Residue substitutions in a 65-residue minibinder against a Nitrospinota chemotaxis protein

The target is a chemotaxis protein from a Nitrospinota bacterium; the sequence used may be one domain of it.

Target sequence: MNRMISPDKLNSPLCSVGLLRGRLSFVMQAIQGRRQDNAAHFRVNPRELDDLLAKAQETFSNLLKASYILQTAMENIRSGEEDAFDIYLEDWAMSQTGEILNSVAGFFRELAAFSCDGLSFSPDLYEDGNQIIRQAMENGELT

Starting minibinder sequence: MTKREEFDELLDSKEFKDAAKEFFKKFLGDENFSDEFIEEFLKDLFNAALDFYEEIFEIFKEYKK

Predicted complex (target, then binder):
Amino acid sequence: MNRMISPDKLNSPLCSVGLLRGRLSFVMQAIQGRRQDNAAHFRVNPRELDDLLAKAQETFSNLLKASYILQTAMENIRSGEEDAFDIYLEDWAMSQTGEILNSVAGFFRELAAFSCDGLSFSPDLYEDGNQIIRQAMENGELT
Amino acid sequence: MTKREEFDELLDSKEFKDAAKEFFKKFLGDENFSDEFIEEFLKDLFNAALDFYEEIFEIFKEYKK
């Protein structure tokens, strides 16, 4: 049986992406402000600052793409396009979710690399998410 | 224990909170940010990512049923 997902159900993850974009934009603006004004004042290697900014910019770009894909899927579902959500769900579930989670995890790893005393943190939210989906498919829960 | 619960425990840990404060001091020049603001900002950032993941996973599960 083909279950149609209400386009309104995509509003919540679109809102979550908006919150992520807002928080990340704040970090990017703060990094750029410090870089322009007085990088030596913060006792941070300029290369490390550039690397963190590049990671934040990559994550922001992935969130913009996710926002576009979510909006496009909502519009296609509302217009009654057959298979519209299947096409965007497959592209989105396998590529964009993973890339967003990897980007957030990568940013978190960079944050942990600046911790004192070598505190390390290596969350693998993407691999855990893929394992959960894979196990559900093997158990027939997603057939 | 769910992955969300494990991540929430990390976000509440002293080790993460201390790392967050050092991040803001080293990167953002933080005499204008309280410790409470720094902790809340980073919790909100990572909670939004977890919310996004969980919402997408539940939509994917329902769609594929």

All structures and binding outcomes below are computed by a structure prediction model; none has been measured in an assay.

The first mutant carries F60H, in the third helix of the binder. Predicted affinity is essentially unchanged, and the starting sequence remains the working design. Neither F60 nor H60 has a reliably modelled position against the target, so the contacts cannot explain the result. The substitution exchanges a nonpolar ring for a smaller, more polar one.

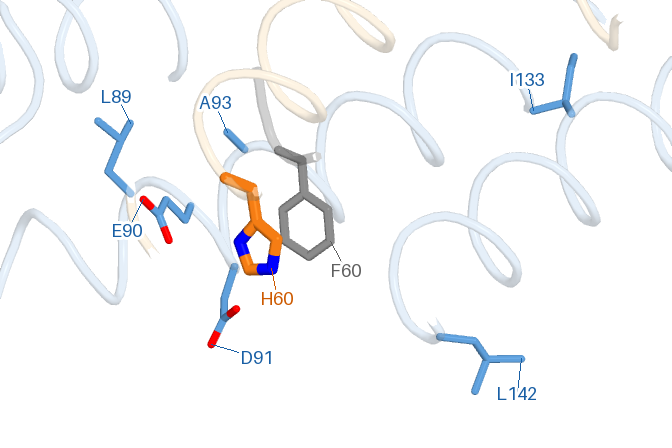
Close-up of F60H, with the old side chain in gray, the new one in orange and target residues including L89, E90, A93 and I133 in blue. In every panel, a dashed line is a polar contact in that particular model; the text follows the consensus of the predictions, so the two can differ.

The next mutant combines E39I + L45F, both in helix 3. It is predicted to strengthen binding and becomes the working design. The starting complex offers no dependable contacts for comparison. In the new model, F45 lies against target residues L20, R23, L24 and F107, while I39 has no lasting target contact. The larger aromatic side chain probably suits this largely nonpolar patch, although the two substitutions were not separated.

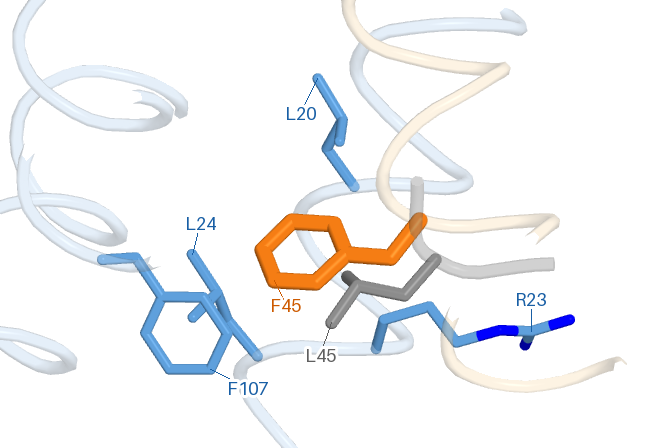
Close-up of L45F with target residues L20, R23, L24 and F107.

F41L + Y63F changes two aromatic positions in helix 3. The modelled interface deteriorates greatly, and the working design is retained. There, F41 contacts target residues R23, F26 and V27, while Y63 touches I5, F85, D86 and L89 and hydrogen-bonds to both the side chain and backbone of D86. The mutant has no reliable placement for either new residue. Phenylalanine lacks tyrosine's hydroxyl, so losing the D86 hydrogen bonds may contribute, but F41L could matter as much.

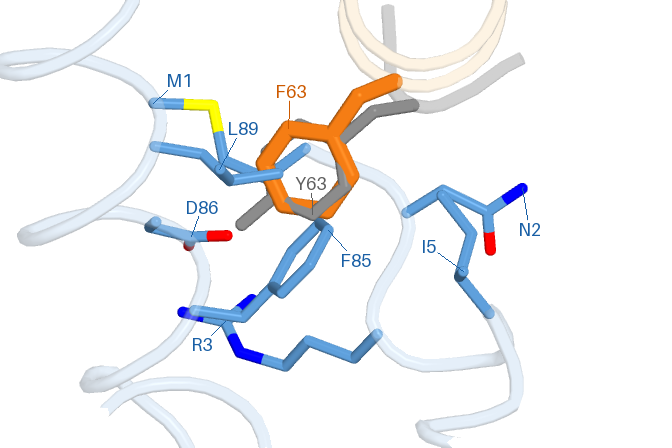
Close-up of Y63F with target residues including R3, I5, F85, D86 and L89.

E6F + F16Y alters helix 1 and helix 2. This mutant is predicted to weaken binding, and the working design stays in place. Neither original residue makes a lasting contact with the target, and neither replacement is placed with confidence. The contacts therefore give no reason for the lower prediction, nor do they show which substitution is responsible.

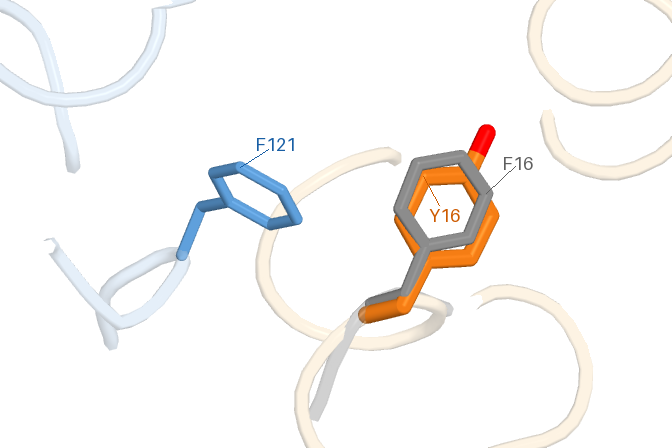
Close-up of F16Y, with the new side chain laid onto the earlier design's pose, near target residue F121.

F41Y + A49L again changes helix 3. Predicted affinity is much lower, so the mutant is not carried forward. In the working design, F41 meets target residues R23, F26 and V27, and the small A49 sits against L20. Neither contact is reliably retained. An added hydroxyl at 41 or extra bulk at 49 may fit poorly, but the pair cannot be resolved.

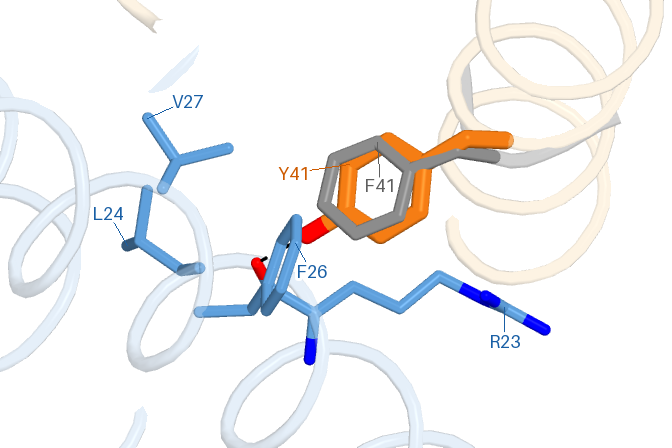
Close-up of F41Y with target residues R23, L24, F26 and V27.

F27K + Y63K places lysines in helices 2 and 3. The mutant is predicted to weaken binding severely, leaving the working design unchanged. F27 had contacted target residues E48, L49, L52 and F114; Y63 had contacted I5, F85, D86 and L89, with hydrogen bonds to D86. No dependable pose remains for either lysine. Charge placed among the mostly nonpolar neighbors of position 27 is a plausible cost, though Y63K may also contribute.

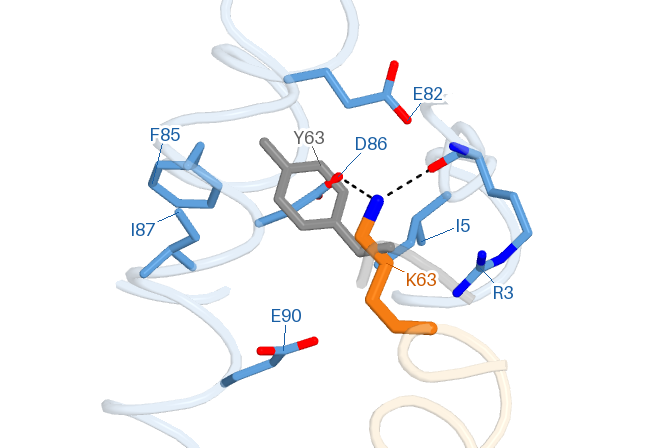
Close-up of Y63K with target residues including I5, E82, F85, D86 and E90.

E55D, a single substitution in helix 3, shortens an acidic side chain by one carbon. Predicted affinity is higher, and D55 enters the working design. E55 hydrogen-bonds to target residues S12 and S16 and touches S12 and P13; D55 keeps the S12 hydrogen bond and the P13 contact but loses S16. Elsewhere, K26 gains a backbone hydrogen bond to R34, while I59 loses L10. These mixed changes do not clearly explain the gain.

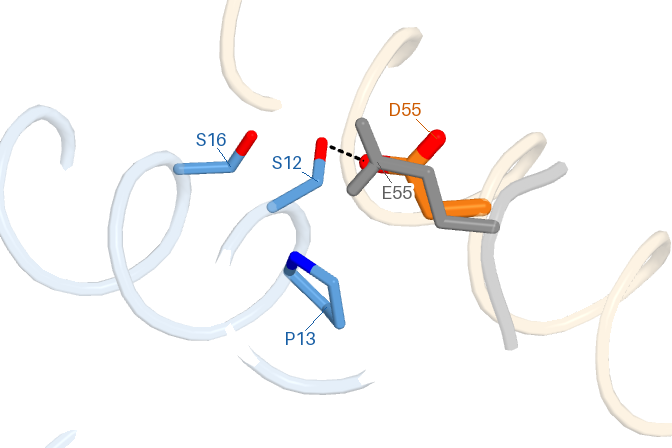
Close-up of E55D with target residues S12, P13 and S16.

D30L + K61F replaces two charged residues, one in the loop after helix 2 and one in helix 3. The modelled interface improves, and both substitutions are kept. Neither original side chain has a steady target contact. L30 now rests against target residues F26 and A30, and F61 against M137. The pose also shifts: F46 gains V104, while K26 loses V44 and F114. Nonpolar side chains probably suit these surfaces better than charged ones, but their individual effects are unknown.

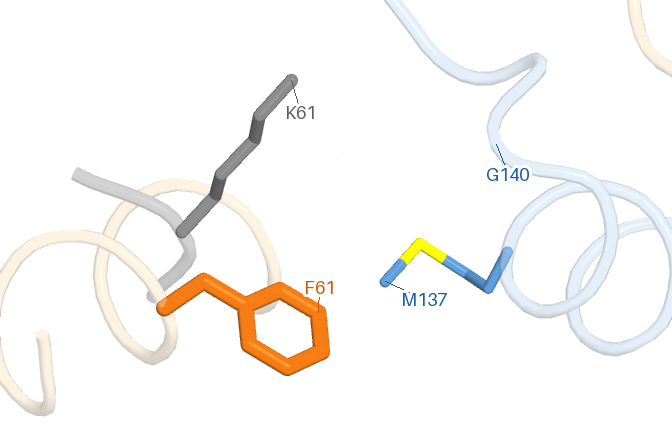
Close-up of K61F with target residues M137 and G140.

F45M + A48D + Y53L + I56L makes four changes along helix 3. It is predicted to weaken binding, and none is carried forward. M45 keeps target residues L20, R23, L24 and F107 but loses V104. D48 gains a salt bridge with R23 while losing L20. L53 has only marginal contact with T97, L101 and I133, which Y53 had engaged more fully, and L56 keeps W92 but loses P13 and T97. Reduced nonpolar contact may outweigh the new salt bridge, with no single substitution identified as the cause.

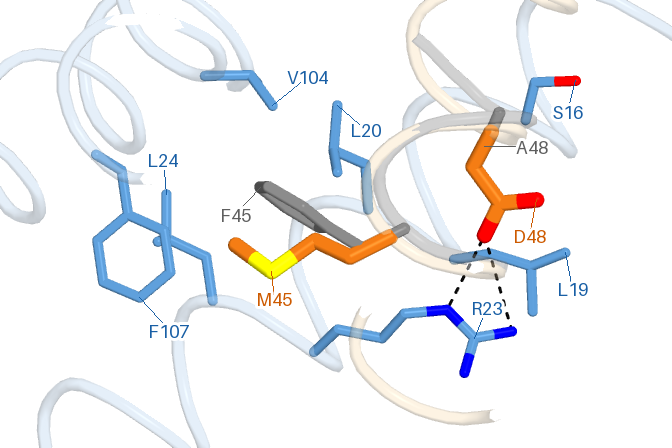
Close-up of F45M and A48D with target residues including L19, L20, R23, L24 and F107.

F7L + A19K + L42P + Y53H spreads four substitutions across all three helices. Predicted affinity falls sharply, and the working design is unchanged. Previously F7 contacted target residue I132, A19 and L42 made only marginal contacts, and Y53 met T97, L101 and I133. None of the replacements has a trustworthy pose. Proline commonly disrupts the interior of a helix, so L42P is a plausible contributor, but the other three changes remain confounded with it.

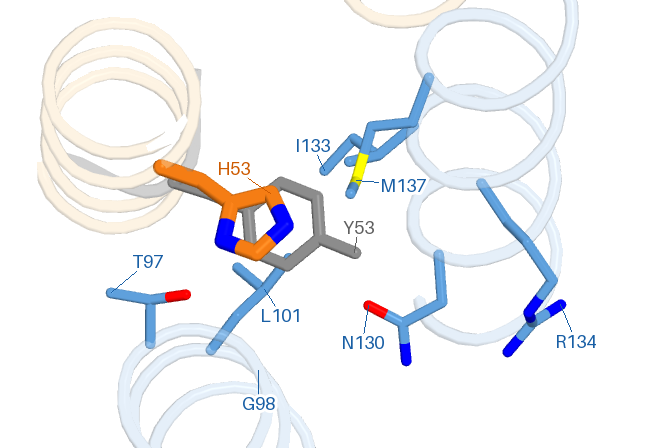
Close-up of Y53H with target residues including T97, L101, I133 and M137.

F27I + Y53K changes helix 2 and helix 3. The mutant is predicted to strengthen binding and becomes the working design. I27 retains target residue F114 but loses V44, E48, L49 and L52, as well as a backbone hydrogen bond to R34. K53 keeps L101, gives up T97 and I133, and gains a salt bridge with D124. As the pose shifts, F46 also reaches L111 and F57 reaches I132. The opposite charges of K53 and D124 offer a likely benefit, though F27I is not tested separately.

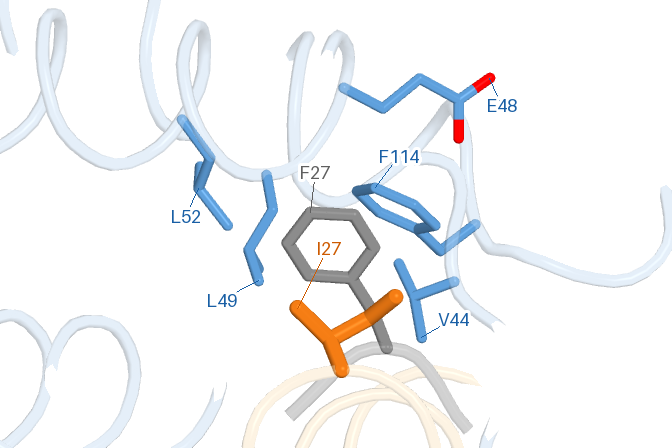
Close-up of F27I with target residues V44, E48, L49, L52 and F114.

F23W + F52Y alters two aromatic residues, in helices 2 and 3. The modelled interface deteriorates greatly, and neither substitution is retained. F23 had touched target residues V27, L52 and L111; F52 had touched P13, V17, T97 and I100. Neither replacement is confidently placed. Tryptophan's greater size or tyrosine's added polarity may be unfavorable in these nonpolar surroundings, but the model does not separate them.

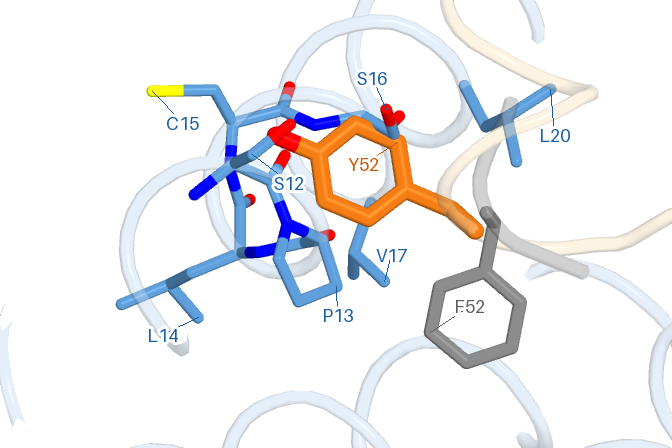
Close-up of F52Y, with the new side chain laid onto the earlier design's pose, near target residues including P13, S16, V17 and L20.

L42M + D55E + I56L + K64A makes four substitutions in helix 3. Predicted affinity is higher, and all four enter the working design. M42 makes slight contact with target residues L111 and L119. E55, restored to its starting identity, touches S12 and P13 and hydrogen-bonds to S16 instead of S12. L56 exchanges P13 for W92, T97 and L101. A64 gives up K64's salt bridge with E90 and its L142 contact, but meets M137 and G140. The broader nonpolar contact may compensate for the lost salt bridge; individual contributions remain unknown.

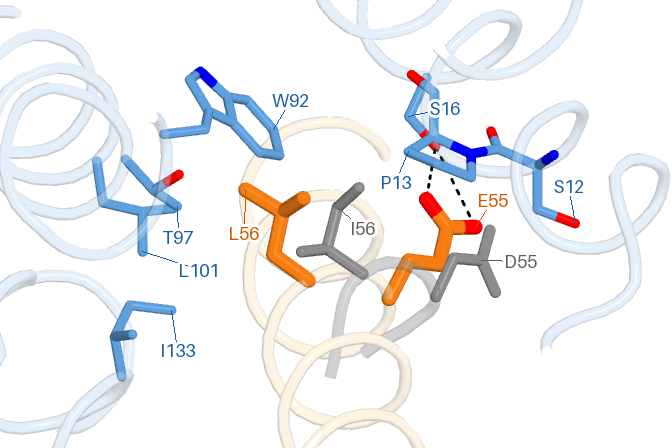
Close-up of D55E and I56L with target residues including S12, P13, S16, W92, T97 and L101.

A19D + F45E introduces acids into helices 2 and 3. This mutant is predicted to weaken binding greatly and is set aside. A19 sits against target residues G118 and L119, and F45 against L20, R23, L24, F107 and F108. Neither acid has a reliable pose. A charge at 45 probably suits its mainly nonpolar surroundings poorly, even with R23 nearby, but A19D may share the effect.

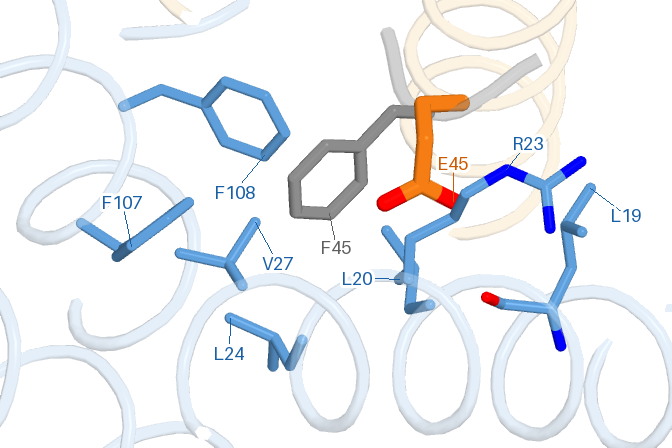
Close-up of F45E, with the new side chain laid onto the earlier design's pose, near target residues including L20, R23, L24, F107 and F108.

F16M + F45I replaces aromatic residues in helices 2 and 3. Predicted affinity is far lower, and the working design remains as before. M16 keeps target residue F121 but loses L119; I45 keeps only R23, losing L20, L24, F107 and F108. Isoleucine is nonpolar but smaller than phenylalanine, so reduced reach is a reasonable explanation at 45, with F16M as a possible second cause.

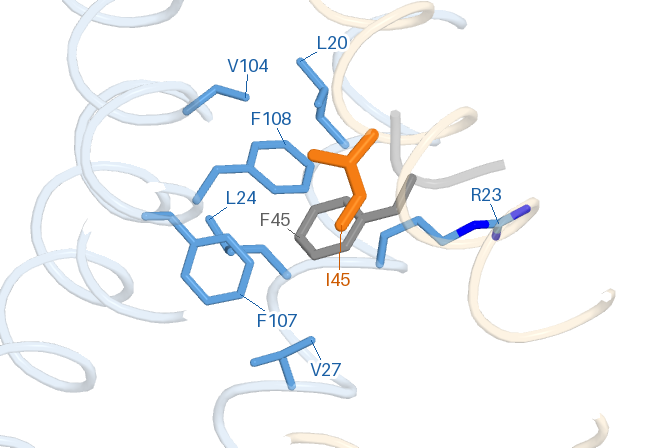
Close-up of F45I with target residues including L20, R23, L24, F107 and F108.

F23S is a single substitution in helix 2. It is predicted to weaken binding greatly, so F23 stays. The phenylalanine touches target residues V27, L52 and L111, whereas S23 reaches only S115. New contacts elsewhere, including an E31 salt bridge with R34, do not offset the change in the prediction. The small, polar serine probably cannot replace the nonpolar contact made by the ring.

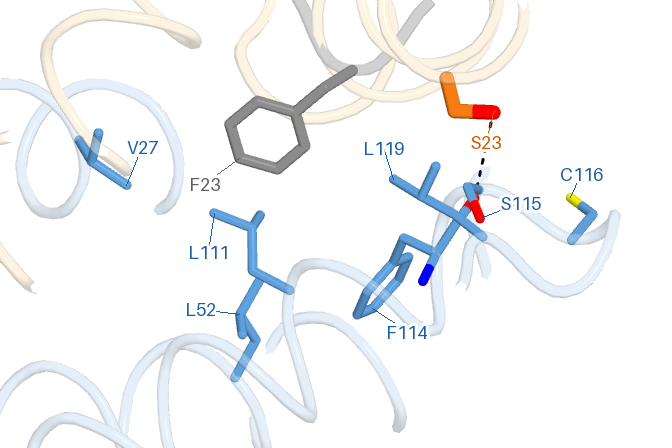
Close-up of F23S with target residues including V27, L52, L111 and S115.

F41N + F52H places polar side chains at two helix 3 positions. The modelled interface deteriorates greatly, and the working design is again retained. F41 touches target residues R23 and F26 and makes a backbone hydrogen bond to R23; F52 meets P13, V17, L20, I100 and L101. The new residues have no dependable placement. Greater polarity probably suits these sites poorly, although the two effects are inseparable.

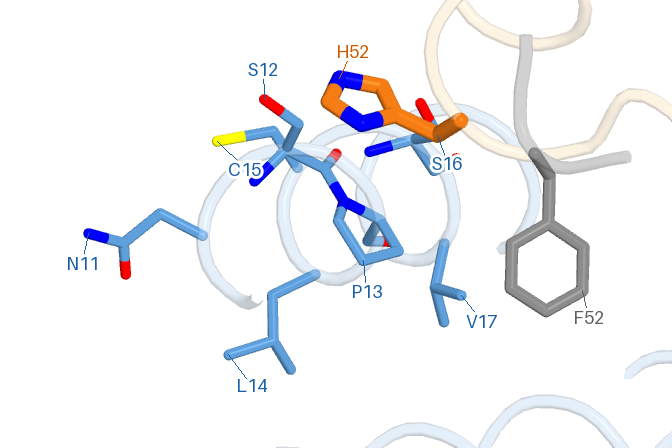
Close-up of F52H, with the new side chain laid onto the earlier design's pose, near target residues including P13, S16 and V17.

The best design of the series is the L42M + D55E + I56L + K64A mutant, which also carries the earlier retained substitutions. It is predicted to bind far better than the starting sequence, with a confidently modelled interface.

Final minibinder sequence: MTKREEFDELLDSKEFKDAAKEFFKKILGLENFSDEFIIEFMKDFFNAALDFKEELFEIFFEYAK

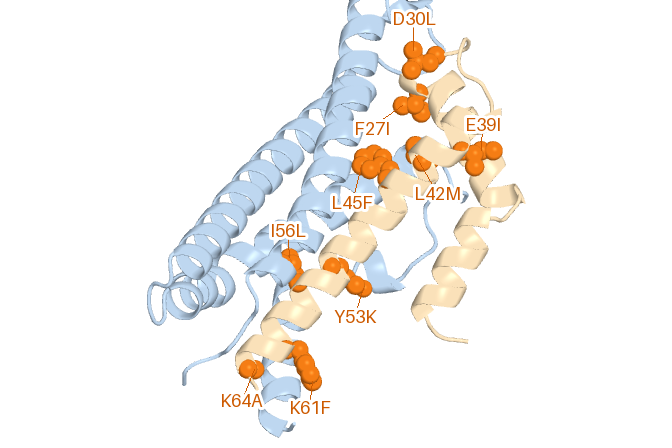
The whole final complex, with the target in pale blue, the binder in pale orange and side chains that differ from the start shown as orange spheres.

The predictions favor a broad nonpolar interface with a few well-placed charges. Binder F23 has the clearest support: F23S alone causes a large predicted loss, and the pair containing F23W also fares badly. Phenylalanine is likewise favored at 41, 45 and 52. F45 meets target residues L20, L24, F107 and F108, while F52 meets P13, V17, L20, I100 and L101. Every tested replacement at these three positions accompanies a lower prediction, but always alongside other substitutions. Y63 is best kept for its contacts near I5, D86 and L89, with the same reservation.

Other sites are more permissive or less certain. Position 27 accepts isoleucine in a favorable pair, whereas lysine appears in an unfavorable one. Leucine at 30 and phenylalanine at 61 are favored together over the original charges. Lysine at 53 can pair with the target's acidic D124 and E127, and an acid at 55 suits S12, P13 and S16, with no settled preference for length. Leucine at 56 appears in both a weaker and a stronger combination, so its value depends on context. The predictions advise against polar or charged replacements at 23, 41, 45 and 52, and against assuming that any smaller nonpolar residue can stand in for phenylalanine at 45. Charges at A19 also accompany large losses, though never in isolation.